# An antibody Fv against a bacterial DeoR-type helix-turn-helix protein

The surface covered by this binder is a patch of helices and connecting loops, rich in lysine and arginine, with small polar, hydrophobic and acidic residues among them. It belongs to a bacterial HTH deoR-type domain-containing protein.

Target sequence: MFAGVLSKAEFWERHRNKTLNDRQTTVLNRLFDGFEGKLTSSKWAKLTKVSQDTASRDIKDLIEKGILRQDEGGGRSTSYSVVLHE

Starting Fv, with heavy and light variable domains: VH: QVQLVQSGAEVKKPGSSVKVSCKASGGSISDVIVSWVRQAPGQGLEYLGEVLPDLSFTNYNKKFKGRVTITADKSTSTAYMELSSLRSEDTAVYYCARDTDDDDEVNHGYEYWGQGTMVTVSS VL: DVVMTQSPLSLPVTLGQPASISCRSSQSLVEDDGYSFLNWFQQRPGQSPRRLIYKVSDRASGVPDRFSGSGSGTDFTLKISRVEAEDVGVYYCMQLSINLDTFGQGTKLEIK

A model of the two together, with the target as the first chain:
């Protein structure tokens, strides 16, 4: 928990120059505050109360900005994770 | 197929708390929104709040000023709503409702409803 | 909070005649992708609410086709093409597009 708080502050400092909408900010903060299971476009849509198409566009925008990446592997649902910086 | 069964009616004194349960059968509650709504006698429907257990997400109607707490126990597929500092105007039927689990039809909301739990607050 | 306003609040109807219930939101419910998450519920006397319409115009499973929903932006309508005796009850609109889910006041449909 304390390490997650430090990572959250560092994360927002790294991305301070990127324009994000309120939905994107909300979900990213939730990921740092605690998250069970994998992030999918369906869970994004439920959390932010938008269509799945809007959720997919929000996610794609974050992938293009280097904030999220698509997880590896097959399976029935695509999932996403925060990009960890070196 | 999904059924929501709520706990039985309660009679409470002003100032006390009540905790209503909502058990799902025929489906999980982990990855869906479970919402709580109340209806005072002869009145309309009023949203209290919701939980999405997998994300530890809750949302509350600010009208209740922190008196409502909504939780879930994923191992028993049961959601809970607790209302504290009860007043006579909290006398109502309390419903739980559940979103669909169809990934292609998210945010439709309130597909399944519990039978309701009457909470009576009287001195 | 989005305020949902229904009219009329009381709707006496003759059997077999059409009925129309209006629901107006205090702000636009249109999302970036053009969808609005606006539901209609029916509550028969002594029963839990039942979802009739979701996403403005889509009928829920098992709902007769005499029920239809329409509208966009801030103005939404539930229509019953031919009222039957079992349609007696209270009808609610509800938005879940913006912040807290909010319900209209309800419209009591009665047979006159």
């Amino acid at each position: 928990m304390f390490a997650g708080v430090l990572s959250k502050a560092e994360f927002w400092e790294r991305h301070r120059n990127k324009t994000l909408n309120d939905r994107q900010t909300t979900v990213l903060n939730r990921l740092f505050d605690g998250f069970e299971g994998k992030l999918t476009s369906s869970k994004w849509a439920k959390l932010t109360k938008v269509s799945q198409d809007t959720a997919s566009r929000d996610i794609k925008d974050l992938i293009e900005k280097g904030i999220l990446r698509q997880d590896e592997g097959g399976g029935r649902s695509t999932s996403y994770s925060v990009v960890l910086h070196e | 197929q999904v059924q929501l069964v709520q706990s039985g009616a309660e009679v409470k004194k002003p100032g006390s708390s009540v905790k209503v349960s909502c058990k799902a059968s025929g489906g999980s509650i982990s990855d869906v929104i479970v919402s709580w709504v109340r209806q005072a006698p002869g009145q309309g429907l009023e949203y209290l709040g919701e939980v999405l257990p997998d994300l530890s997400f809750t949302n509350y109607n600010k009208k209740f000023k922190g008196r409502v707490t909504i939780t879930a126990d994923k191992s028993t597929s049961t959601a809970y709503m607790e209302l504290s500092s009860l007043r006579s105007e909290d006398t109502a039927v309390y419903y739980c409702a559940r979103d669909t689990d169809d990934d292609d039809e998210v945010n439709h909301g309130y597909e399944y409803w519990g039978q309701g739990t009457m909470v009576t607050v009287s001195s | 909070d989005v305020v949902m306003t229904q009219s009329p609040l009381s709707l006496p109807v003759t059997l077999g005649q059409p009925a129309s219930i209006s629901c107006r939101s205090s702000q636009s419910l249109v999302e970036d992708d053009g969808y609005s998450f606006l539901n209609w519920f029916q509550q028969r006397p002594g029963q839990s609410p039942r979802r009739l319409i979701y996403k403005v115009s889509d009928r829920a499973s098992g709902v007769p086709d005499r029920f239809s929903g329409s509208g966009s932006g801030t103005d939404f309508t539930l229509k019953i093409s031919r009222v039957e005796a079992e349609d007696v009850g209270v009808y609610y609109c509800m938005q879940l597009s913006i912040n807290l889910d909010t319900f209209g006041q309800g419209t009591k449909l009665e047979i006159k």

All structures and all shifts in binding described here come from computation, and none has been checked by experiment. Residues are numbered sequentially along each chain, without an antibody numbering scheme. Each step makes one or more swaps in the parent, meaning the best design so far.

## 1. Heavy aspartate 54 to asparagine

The variant with heavy aspartate 54 to asparagine is predicted to bind the target worse. The swap removes a negative charge from CDR-H2 while keeping the side chain's size. Neither design settles into a reliable position on the target, so no contact explains the result. The starting design remains the parent.

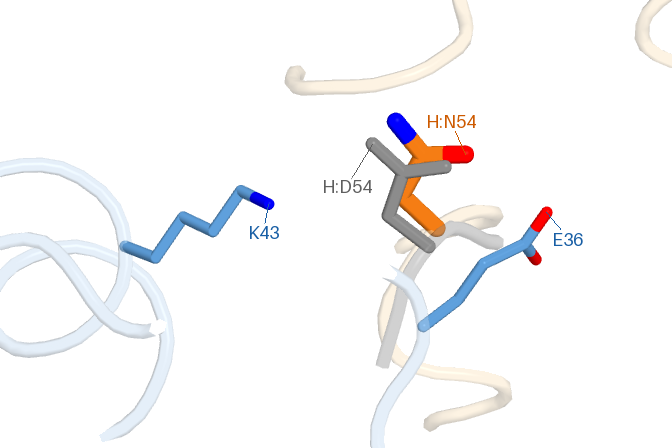
Heavy aspartate 54 to asparagine, with the old side chain in gray, the new one in orange, and target Glu36 and Lys43 in blue. These views use one predicted model apiece and draw its polar contacts as dashes; some don't hold up in repeat predictions, and the text doesn't count them.

## 2. Light aspartate 58 to asparagine

Swapping light aspartate 58 to asparagine is expected to leave affinity about the same. This removes a charge from CDR-L2, but the binding geometry is uncertain both before and after, so the residue's role cannot be read. The swap is not kept.

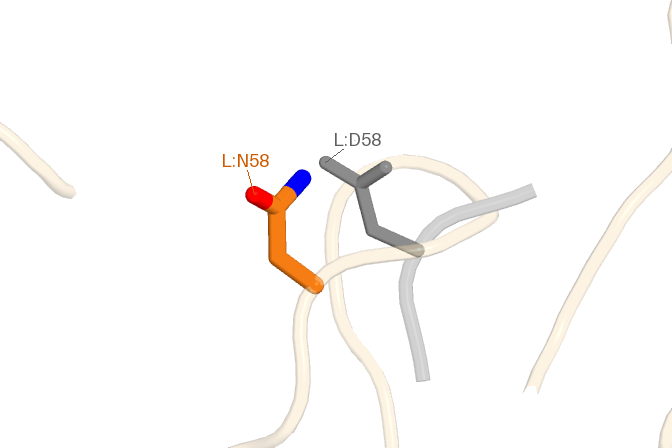
Light aspartate 58 to asparagine, with no target residue near enough to draw.

## 3. Heavy phenylalanine 57 to isoleucine

Following the swap of heavy phenylalanine 57 to isoleucine, predicted binding is weaker than the parent's. A branched aliphatic group replaces an aromatic ring in CDR-H2. There is still no dependable model of the complex to show why that matters, and the parent stays.

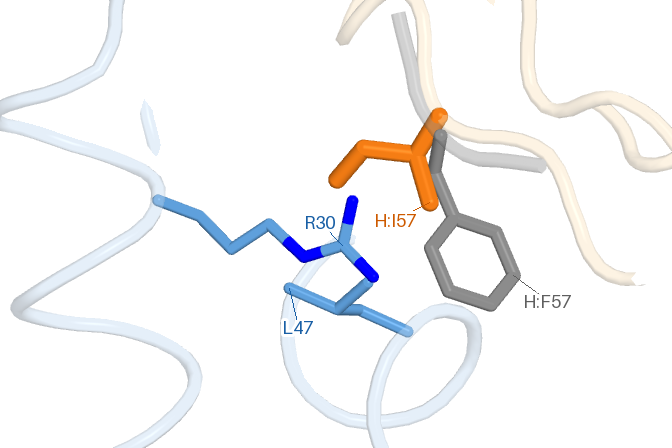
Heavy phenylalanine 57 to isoleucine, with target Arg30 and Leu47.

## 4. Light isoleucine 98 to leucine

The variant with light isoleucine 98 to leucine is predicted to bind better. The Fv now takes a defined position, with light Leu98 in CDR-L3 resting against target Asp22, Arg23, Thr26 and Thr48. The two side chains are isomers, so shape is the likely cause: leucine branches farther from the backbone and may fit this patch more easily. This variant becomes the parent.

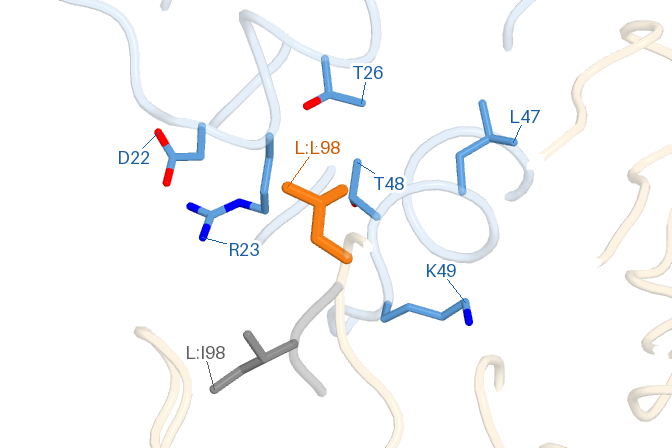
Light isoleucine 98 to leucine in superimposed designs, with target Asp22, Arg23, Thr26, Leu47, Thr48 and Lys49.

## 5. Heavy phenylalanine 57 to leucine

Swapping heavy phenylalanine 57 to leucine is expected to lower affinity sharply. In the parent, the ring lies against target Arg30 and Leu47, whereas the variant cannot be placed reliably. Both isoleucine and leucine have now fared poorly here, which suggests that a broad, flat ring suits these neighbors in a way that hydrophobicity alone does not. Phenylalanine stays.

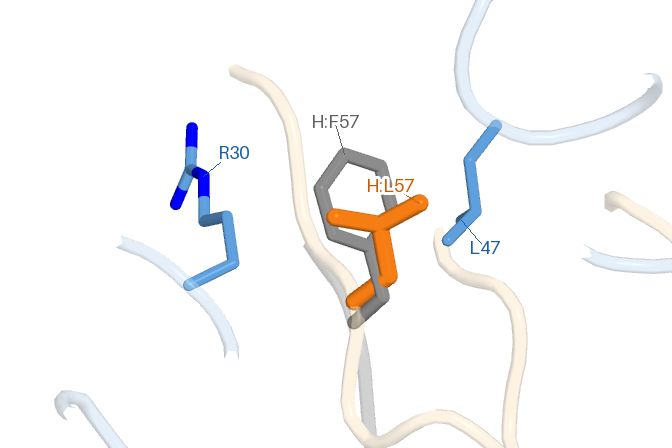
Heavy phenylalanine 57 to leucine in superimposed designs, with target Arg30 and Leu47.

## 6. Light glutamate 31 to aspartate

Following the swap of light glutamate 31 to aspartate, predicted binding is stronger than the parent's. The glutamate in CDR-L1 only grazes target Arg23, Lys49 and Val50. Aspartate sits against target Val50 and hydrogen-bonds to the Ser51 backbone and to the Ser51 and Thr54 side chains. Being one carbon shorter, it probably holds its carboxylate where these donors can reach it.

Elsewhere, heavy His108 takes over contacts with target Lys49 and the Val50 backbone from heavy Asn107, which also releases the target Ala45 backbone. Light Asp33 gains contact with target Asp53. The variant becomes the parent.

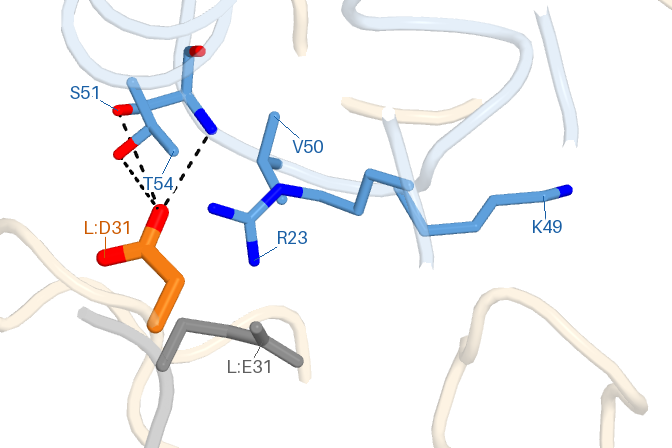
Light glutamate 31 to aspartate, with target Arg23, Lys49, Val50, Ser51 and Thr54.

## 7. Heavy threonine 100 to asparagine

The variant with heavy threonine 100 to asparagine is predicted to bind about equally well. Either residue at this CDR-H3 position only brushes target Lys46, which fits a minor role, although light Asp33 loses its packing against target Thr54. The parent is unchanged.

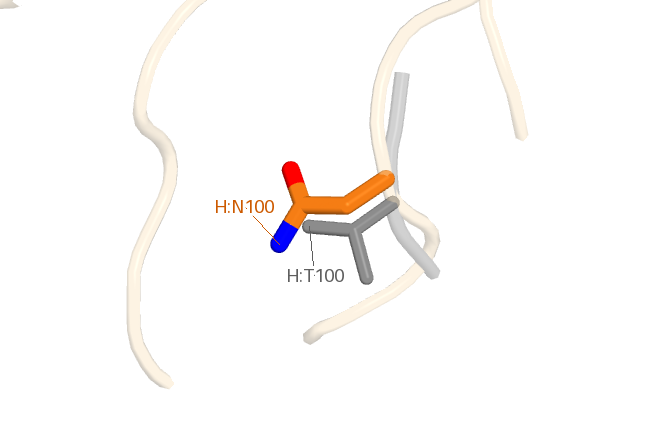
Heavy threonine 100 to asparagine, with no target residue near enough to draw.

## 8. Heavy histidine 108 to threonine and light aspartate 32 to glutamate

Swapping heavy histidine 108 to threonine together with light aspartate 32 to glutamate is expected to lower affinity. The histidine lies against target Lys49 and Val50 and hydrogen-bonds to the Val50 backbone, while threonine makes no lasting contact. Light Glu32 keeps the salt bridge to target Arg23, adds one to Arg57 and touches Thr54.

Heavy Asn107 and light Asp33 gain hydrogen bonds, but heavy Leu52 leaves target Leu47, and hydrogen bonds from heavy Thr58 to target Arg30 and from light Asp31 to target Ser51 disappear. This step alone cannot separate the swaps, and neither is kept.

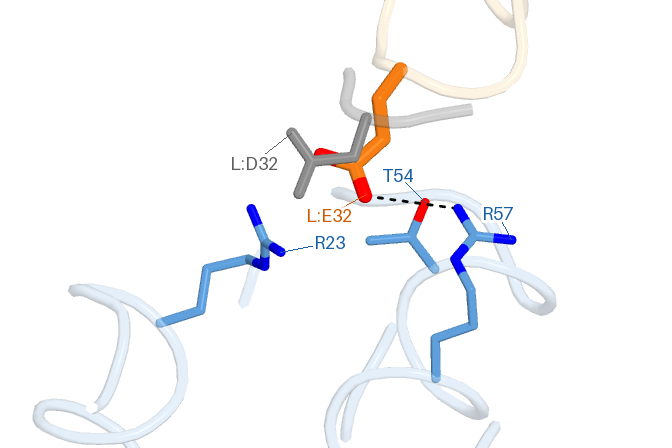
Light aspartate 32 to glutamate, with target Arg23, Thr54 and Arg57.

## 9. Heavy histidine 108 to threonine

Following the swap of heavy histidine 108 to threonine alone, predicted binding is weaker than the parent's. Threonine again gives up the contacts with target Lys49 and Val50, probably because it is too short. Heavy Asn107 moves in on both, but other contacts lapse, including the hydrogen bond from light Asp31 to target Thr54. This swap could therefore account for step 8, leaving the effect of light Glu32 unknown. Histidine stays.

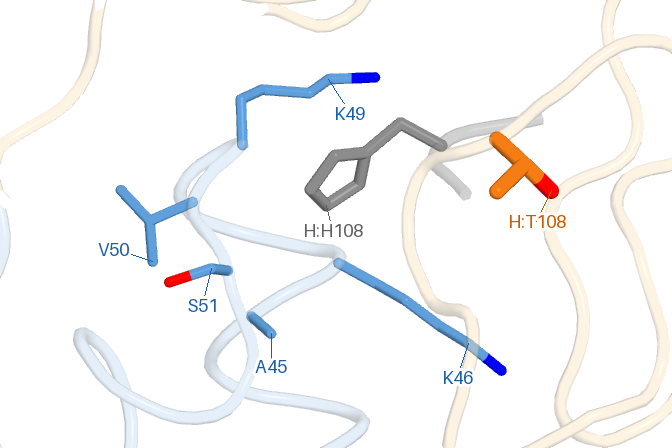
Heavy histidine 108 to threonine, with target Ala45, Lys46, Lys49, Val50 and Ser51.

## 10. Light aspartate 32 to tyrosine and light aspartate 101 to glutamate

The variant with light aspartate 32 to tyrosine and light aspartate 101 to glutamate is predicted to bind far worse. Tyrosine trades the salt bridge with target Arg23 for packing against Arg57, while glutamate preserves the salt bridge from CDR-L3 to target Lys49. CDR-H2 gains backbone hydrogen bonds to target Arg30 but loses packing contacts at Arg30, Gly37 and Lys43. The missing charge pair is a plausible cause, though neither swap is tested alone. Both are dropped.

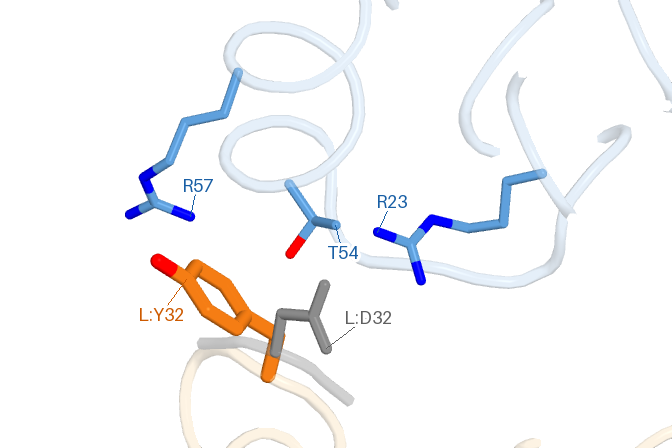
Light aspartate 32 to tyrosine, with target Arg23, Thr54 and Arg57.

## 11. Light aspartate 101 to lysine

Swapping light aspartate 101 to lysine is expected to lower affinity greatly. The parent's aspartate forms a salt bridge with target Lys49, and with the charge reversed the Fv has no well-defined placement. Repulsion between the lysines, in place of attraction, is the likely reason. The parent stands.

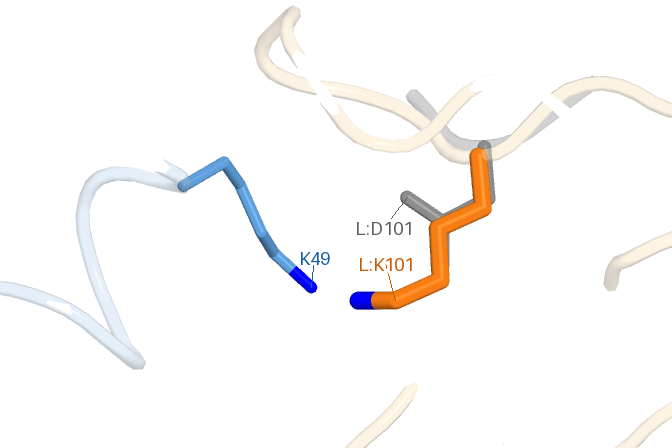
Light aspartate 101 to lysine in superimposed designs, with target Lys49.

## 12. Heavy valine 106 to leucine

Following the swap of heavy valine 106 to leucine, predicted binding falls below the parent's. Valine nestles against target Ser42 and Ala45, whereas leucine lies against target Ser51. Heavy Asp103 loses its hydrogen bond to target Ser42, and light Asp31 loses those to target Ser51. The larger side chain seems to disturb both sites, despite new contacts from heavy Glu105 and light Asp33. Valine stays.

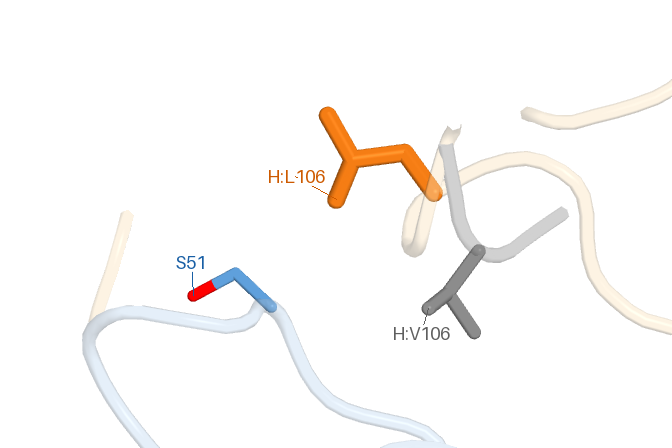
Heavy valine 106 to leucine in superimposed designs, with target Ser51.

## 13. Light aspartate 33 to alanine and light leucine 100 to glutamine

The variant with light aspartate 33 to alanine and light leucine 100 to glutamine is predicted to bind better. The aspartate hydrogen-bonds to target Thr54 and pairs with Arg57, but it also sits close to the negative charge of target Asp53. Alanine still touches Asp53 and bonds to Thr54 through its own backbone. The backbone of light Asp32 gains a hydrogen bond to target Arg57, and heavy His108 reaches target Lys46.

Light position 100 has no persistent target contact in either design. Relief of charge repulsion is thus a reasonable inference, but an indirect effect of glutamine cannot be excluded. Both swaps pass into the new parent.

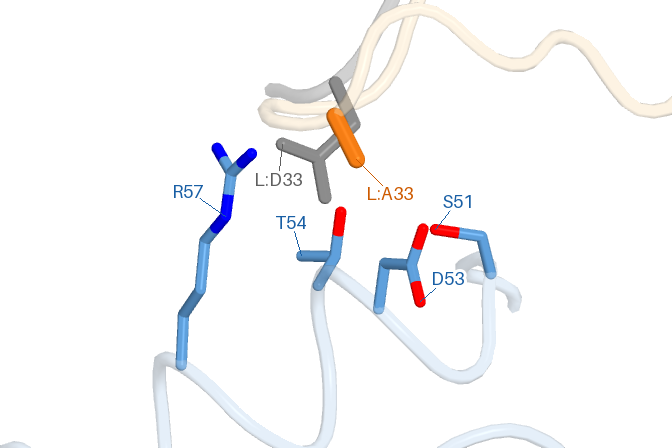
Light aspartate 33 to alanine, with target Ser51, Asp53, Thr54 and Arg57.

## 14. Light leucine 98 to isoleucine

Swapping light leucine 98 to isoleucine is expected to lower affinity steeply. Isoleucine maintains none of leucine's contacts with target Asp22, Arg23, Thr26 and Thr48. Light Tyr35 gains a hydrogen bond to target Asp53, but heavy Asp31 loses its salt bridge to target Lys43, and heavy Leu52 leaves target Lys43 and Leu47. Together with step 4, this suggests that leucine helps seat the whole Fv, and it is retained.

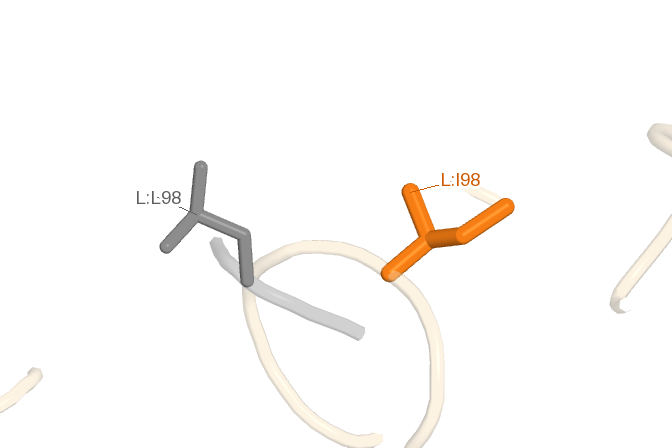
Light leucine 98 to isoleucine in superimposed designs, with no target residue near enough to draw.

## 15. Heavy aspartate 54 to threonine and heavy aspartate 99 to lysine

Following the swaps of heavy aspartate 54 to threonine and heavy aspartate 99 to lysine, predicted binding is far weaker than the parent's. Heavy Asp54 forms a salt bridge with target Lys43 and a backbone hydrogen bond with Gly37, while threonine merely skims target Glu36. Heavy Asp99 pairs with target Lys46, while lysine puts a positive charge near target Lys49. Both swaps plausibly spoil the charge match, though their shares are unknown. Neither is kept.

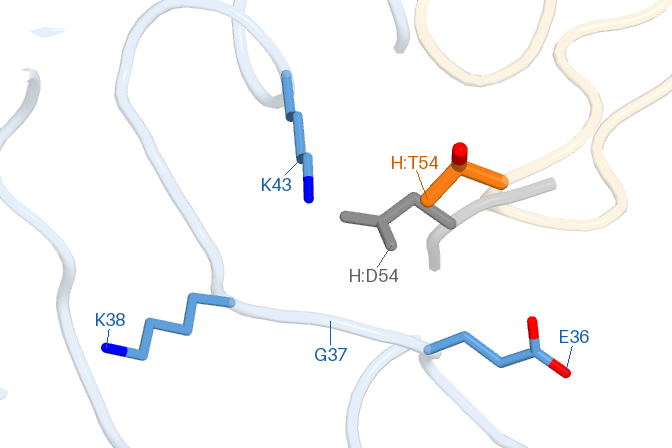
Heavy aspartate 54 to threonine, with target Glu36, Gly37, Lys38 and Lys43.

## The resulting design

The best design comes from step 13 and is predicted to bind far better than the start, with a confidently modelled interface. Its swaps are all in the light chain: glutamate 31 to aspartate, aspartate 33 to alanine, isoleucine 98 to leucine and leucine 100 to glutamine.

Final sequence: VH: QVQLVQSGAEVKKPGSSVKVSCKASGGSISDVIVSWVRQAPGQGLEYLGEVLPDLSFTNYNKKFKGRVTITADKSTSTAYMELSSLRSEDTAVYYCARDTDDDDEVNHGYEYWGQGTMVTVSS VL: DVVMTQSPLSLPVTLGQPASISCRSSQSLVDDAGYSFLNWFQQRPGQSPRRLIYKVSDRASGVPDRFSGSGSGTDFTLKISRVEAEDVGVYYCMQLSLNQDTFGQGTKLEIK

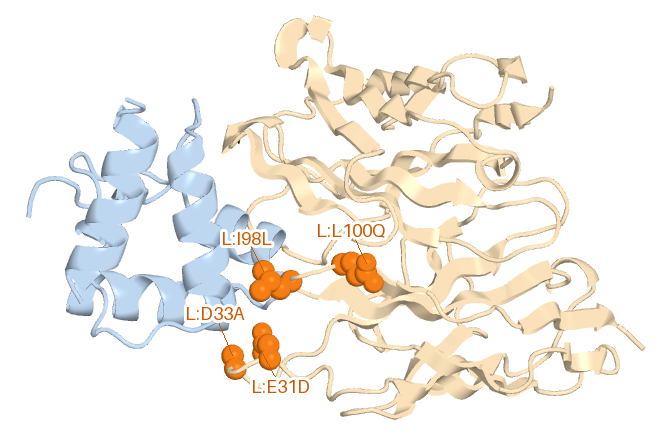
The whole final complex, with the target in pale blue, the binder in pale orange and the side chains that differ from the start as orange spheres.

## What this target wants from a binder

The predictions favor acidic side chains facing the target's basic ones: heavy Asp31 and Asp54 at target Lys43, heavy Asp99 at target Lys46, heavy Glu50 and light Asp101 at target Lys49, and light Asp32 at target Arg23. Beside target Asp53, a small neutral residue at light 33 appears preferable, though it is tested only alongside light Gln100.

Shape matters too. The models favor leucine at light 98, an aromatic ring at heavy 57, histidine at heavy 108, compact valine at heavy 106, and a short aspartate at light 31 to hydrogen-bond with target Ser51 and Thr54.

The predictions argue against placing lysine near target Lys49, removing the acids that meet the target's lysines, or assuming that similar hydrophobic residues are interchangeable.